Refining a nanobody against a DUF3791 protein

The target is a DUF3791 domain-containing protein from Bacillota, possibly one domain of a longer chain: MSEKEEILFMQTRLIRLAAEEWKLSMDKVLSLFKQAKVLDYIEKAYGIFHCEGDEAVLQDVEEYIDSKGLKIHA

The starting binder is a nanobody of 121 residues: QVQLVETGGGLVQPGGSLRLSCAASGFTFSKHLMGWARQVPGKGLEWVSYISPGGRTYYQDSVKGRFTISRDNAKSTVYLQMNSLKPEDTAVYYCATLSYDEYTGDPKISWGQGTQVTVSS

The site is mostly helical. The binder's CDR2 loop faces an acidic stretch of the target that includes E52, D60 and E63, while CDR3 lies across the target's K37, Y41, K44, Y64 and K68. Residues are numbered sequentially along each chain, not by an antibody scheme, and every replacement is in the binder. All structures and binding outcomes here are computer predictions, not measurements.

The binder's R56, in CDR2, forms a salt bridge with the target's D60 and hydrogen bonds to Q59 and the backbone of A56. If we swap in R56K, does the predicted hold on the target change? Yes, it weakens greatly, and the mutant finds no reliable placement. Lysine keeps the positive charge, so the likely loss is arginine's broad guanidinium group, which can donate hydrogen bonds to several partners at once.

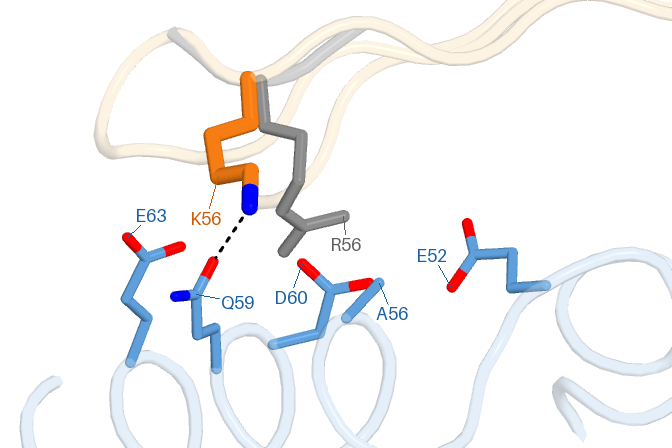
R56K beside the target's E52, A56, Q59, D60 and E63, with the old side chain in gray, the new one in orange and target residues in blue. Each close-up shows one of several predicted models, with close polar atoms joined by dashes; the text counts only contacts that most of the models share.

In CDR1, K31 rests against the target's S67. In CDR3, Y100 lies against the target's Y64 and K68 and hydrogen bonds to the S67 backbone. Does K31R/Y100G outperform the starting design? No, its predicted binding is far poorer. R31 adds a hydrogen bond to the target's D66 backbone, but G100 makes no lasting contact, and the binder's P107 and I109 leave the target's K44. Removing the aromatic ring is a plausible cause, though the pair cannot be separated.

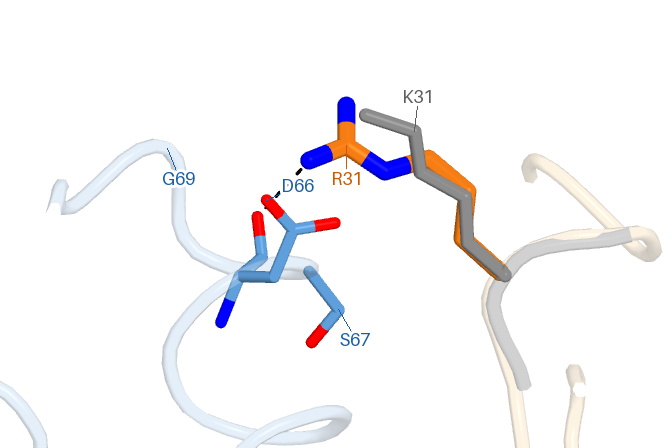
K31R with the target's D66, S67 and G69.

The binder's S52 only grazes the target's D60 and E63, close to where R56 makes its salt bridge. With S52K/R56F, would the binder grip more firmly? No, much less firmly in the model, which cannot place it with confidence. Phenylalanine offers neither charge nor hydrogen bonds, and a lysine nearby evidently does not make up the difference.

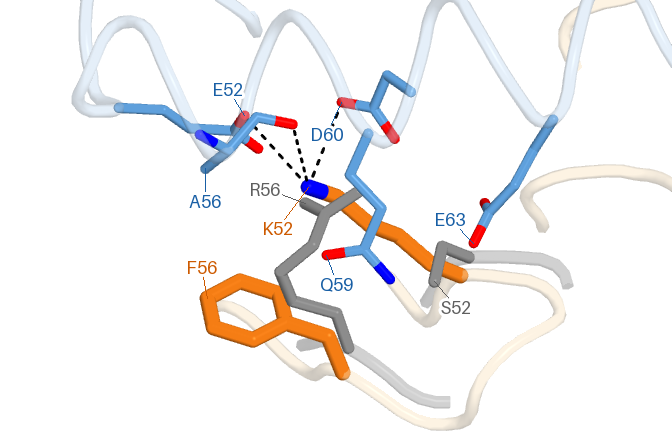
S52K/R56F with the target's E52, A56, Q59, D60 and E63.

Does S52T/R56T, at the same two positions facing the target's D60, alter the hold? Yes, the predicted hold drops sharply, with no dependable pose. Threonine is a modest change from serine, but it is probably too short, as well as uncharged, to do arginine's work.

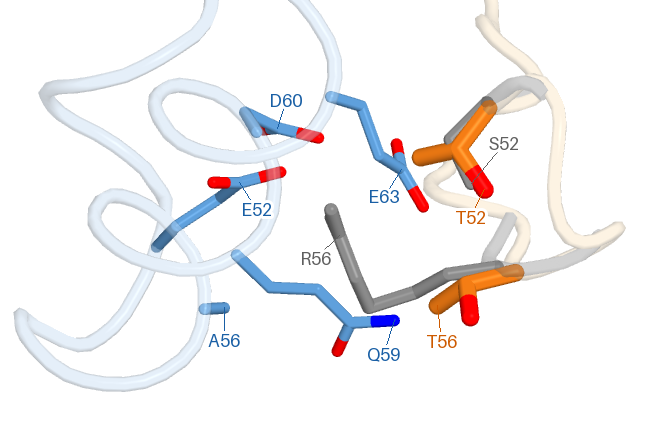
S52T/R56T laid onto the earlier design's pose, with the target's E52, A56, Q59, D60 and E63.

L33, in CDR1, brushes the target's I48 and D60, and the backbone of G54, in CDR2, hydrogen bonds to the target's E63. Does L33D/G54N bind better than the starting design? No, it is predicted to do far worse, and its placement is uncertain. The new aspartate may repel the target's D60, or asparagine may strain a turn that suits glycine.

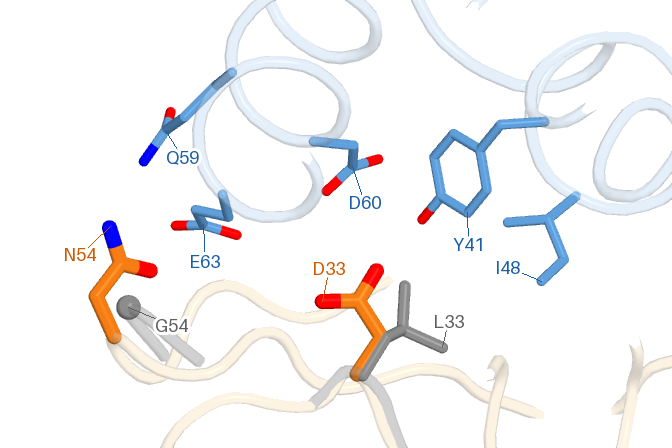
L33D/G54N laid onto the earlier design's pose, with the target's Y41, I48, Q59, D60 and E63.

Y50, in CDR2, leans on the target's I48 and E52 and hydrogen bonds to the latter. Would Y50K give a firmer grip? Yes, the predicted grip is firmer. K50 keeps the contact with I48 and forms salt bridges with both E52 and D60. Lysine seems well suited here, with a carbon stem for the hydrophobic neighbor and a positive tip for the two acids. This mutant becomes the best design so far, and K50 is carried forward.

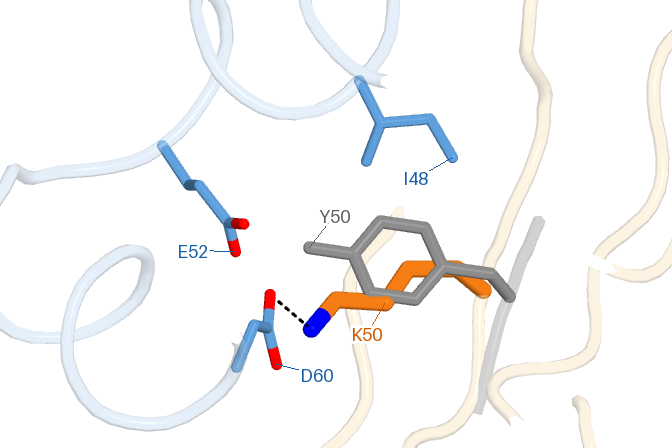
Y50K with the target's I48, E52 and D60.

The binder's R56 now pairs with both D60 and E63 of the target, while L98, in CDR3, nestles against the target's Y41 and A45. If we swap in R56E/L98F, does the hold change? Yes, the computed hold is far weaker, and no convincing pose emerges. A glutamate facing two acids should be repelled, although the bulkier phenylalanine may contribute too.

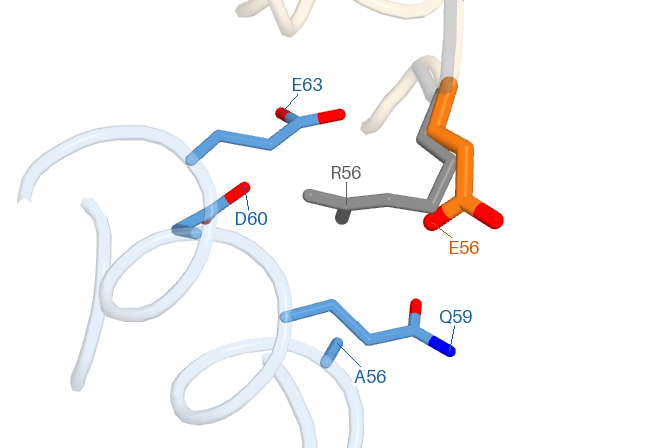
R56E laid onto the earlier design's pose, with the target's A56, Q59, D60 and E63.

L98Y alone replaces the leucine that touches the target's Y41 and A45. Does it outperform the best design so far? No, it falls far short in the prediction and has no trustworthy placement. The space against these helical residues probably fits a leucine but not a long, rigid ring with a polar tip.

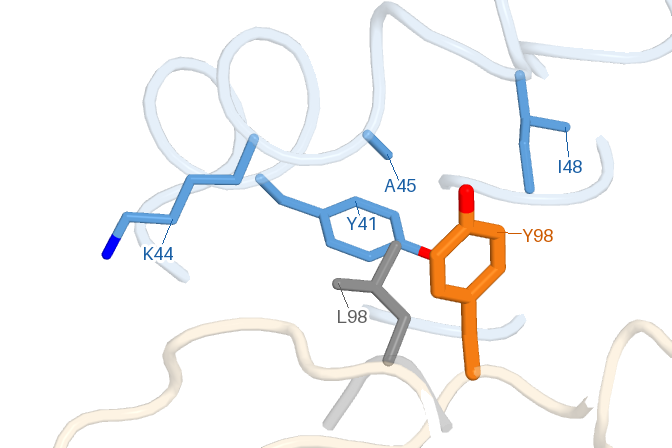
L98Y with the target's Y41, K44, A45 and I48.

Y58, in CDR2, sits against the target's C51. Would the binder grip more firmly with Y58R? No, the modelled grip is much looser. R58 touches the target's E52 without forming a salt bridge, and two other contacts go: the binder's G54 with E63, and its P107 with K44. Adding positive charge near an acid is not enough, perhaps because this long side chain disturbs how the binder sits.

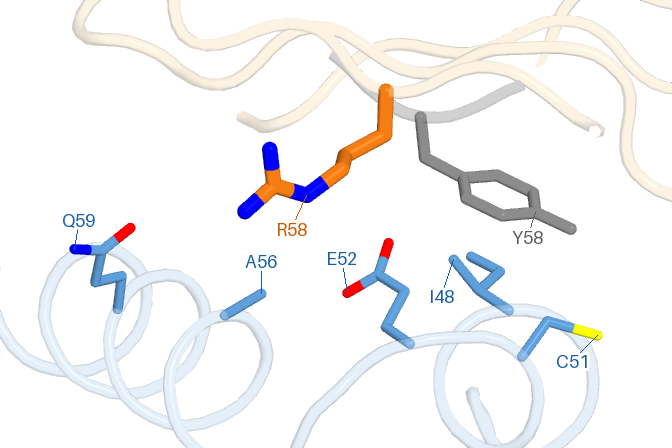
Y58R with the target's I48, C51, E52, A56 and Q59.

Does L98P, another replacement of the leucine against the target's Y41 and A45, make a difference to the hold? Yes, the predicted hold weakens, though less than with tyrosine. P98 keeps Y41 but loses A45. The binder's P107 gains contact with the target's K37, while G54 loses its bond to E63. Proline probably underfills the space and may also reshape the loop.

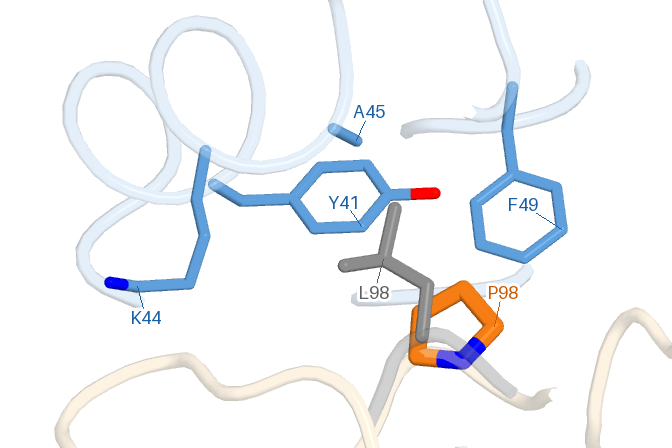
L98P with the target's Y41, K44, A45 and F49.

P53, in CDR2, presses against the target's E63, and Y100 lies along the target's Y64, S67 and K68. Does P53R/Y100R beat the best design so far? No, predicted binding is far worse, with no settled pose. Losing proline may loosen CDR2, and R100 would put a positive charge beside the target's K68. Either could be responsible.

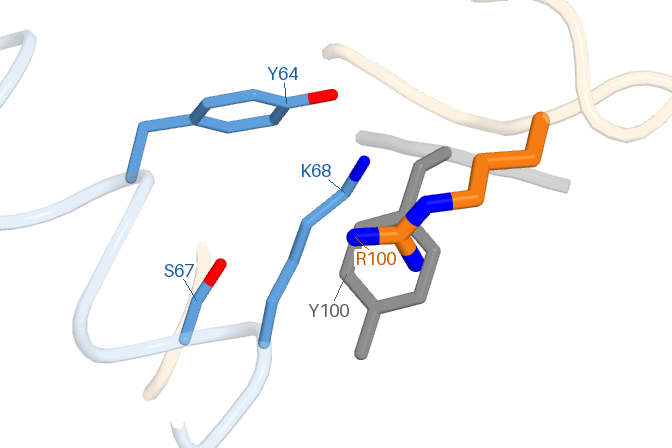
Y100R laid onto the earlier design's pose, with the target's Y64, S67 and K68.

Would Y58L, which replaces the ring touching the target's C51, tighten the grip? No, the predicted grip is about as firm as before. L58 keeps C51 and also touches the target's E52, which suggests that the aromatic ring is dispensable. The best design so far keeps its tyrosine.

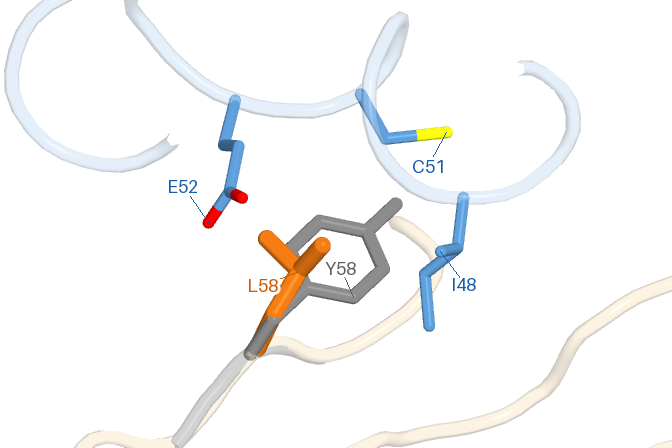
Y58L with the target's I48, C51 and E52.

R56T, this time alone and with K50 present, replaces the arginine that engages the target's Q59, D60 and E63. Does the hold change? Yes, it is predicted to weaken greatly. T56 manages a hydrogen bond to Q59, but both salt bridges disappear. Together with the lysine mutant, this suggests that the position needs arginine's charge and shape alike.

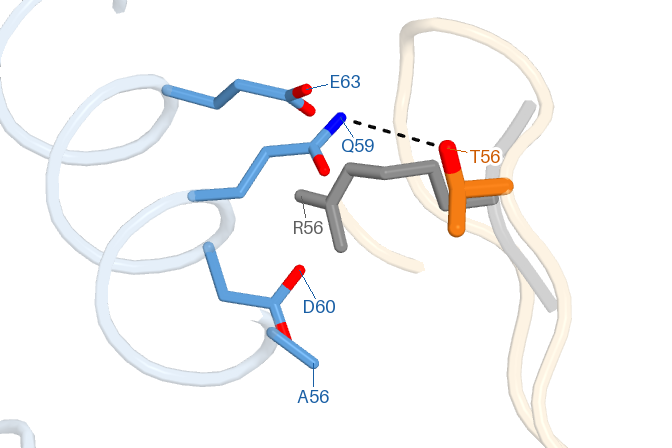
R56T with the target's A56, Q59, D60 and E63.

The binder's Y58 contacts the target's C51, while K108, in CDR3, only skims the target's K44. Does Y58F/K108P outperform the best design so far? No, it underperforms by a wide margin in the model. F58 touches the target's I48, C51 and E52, and P108 has no stable partner. The binder's Y100 loses Y64 and its bond to S67, and P107 trades K44 for Y64. These shifts suggest that proline distorts CDR3, but neither replacement is tested alone.

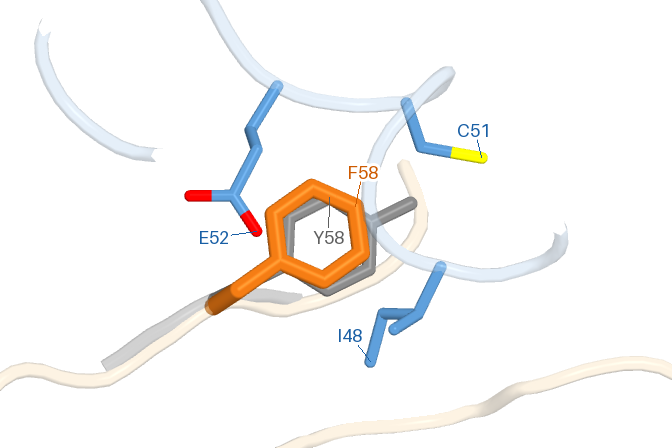
Y58F with the target's I48, C51 and E52.

Y58S/Y103D replaces the tyrosine at the target's C51 and a CDR3 tyrosine that has no lasting contact with the target. Would the binder grip more firmly? Yes, more firmly according to the prediction. S58 gives up C51 to sit against the target's E52 and hydrogen bond to it, while the binder's K31 slips off S67. D103 has no lasting contact either. A small hydroxyl beside an acid is an appealing explanation, but an indirect effect of D103 remains possible. Both replacements join K50 in the best design so far.

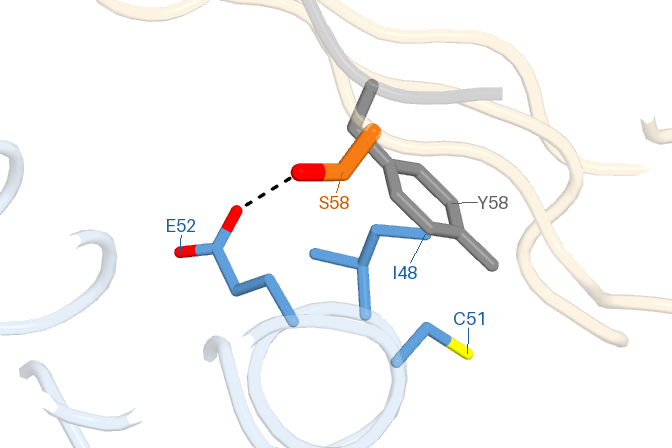
Y58S with the target's I48, C51 and E52.

H32, in CDR1, lightly touches the target's S67, and the binder's Y59 just reaches the target's I48 and C51. If we swap in H32F/Y59R, does the hold change? Yes, the predicted hold improves. F32 settles against S67, and the neighboring K31 returns to it, adding a hydrogen bond to its backbone. R59 remains as peripheral as the tyrosine was. Phenylalanine may seat CDR1 more snugly, though the gain belongs to the pair, and both are kept.

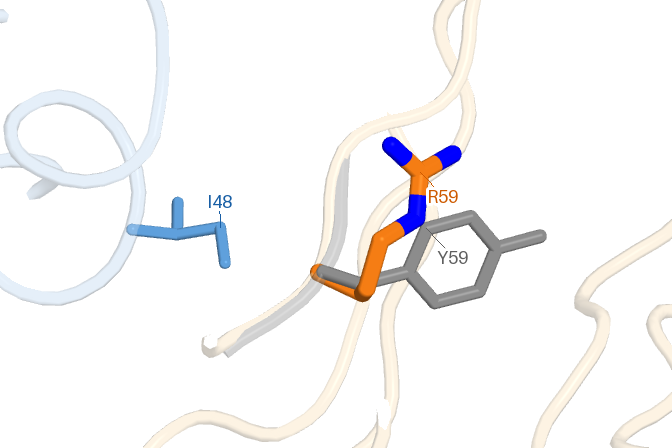
Y59R with the target's I48.

The best design overall carries H32F/Y50K/Y58S/Y59R/Y103D. It is predicted to bind far better than the starting nanobody, and its interface is modelled with confidence. Its sequence is: QVQLVETGGGLVQPGGSLRLSCAASGFTFSKFLMGWARQVPGKGLEWVSKISPGGRTSRQDSVKGRFTISRDNAKSTVYLQMNSLKPEDTAVYYCATLSYDEDTGDPKISWGQGTQVTVSS

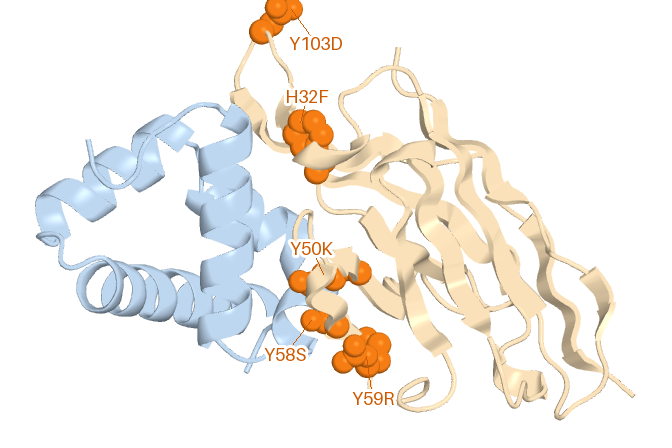
The whole final complex, with the target in pale blue, the binder in pale orange and the side chains that differ from the start as orange spheres.

The predictions favor a binder that meets the target's acidic E52, D60 and E63 with well-placed positive groups: arginine at binder position 56 and lysine at 50. Around them, the binder's S52 and the backbone of G54 hydrogen bond to E63. Position 58 tolerates leucine, and a serine there, bonded to E52, accompanies a predicted gain.

Elsewhere the predictions favor close packing. The binder's L98 fits against the target's Y41 and A45, its Y100 against Y64 and K68, and its K31 and F32 against S67. The binder's W47, on the target's G47 and I48, and its P107 and I109, near K44, also line the interface, although they are never varied.

The changes to avoid, by these predictions, are any of the tested replacements for R56, even lysine, along with tyrosine or proline at 98 and arginine at 58. Removing Y100, placing an acid at 33 or putting proline at 108 also looks risky, though each is seen only alongside another replacement.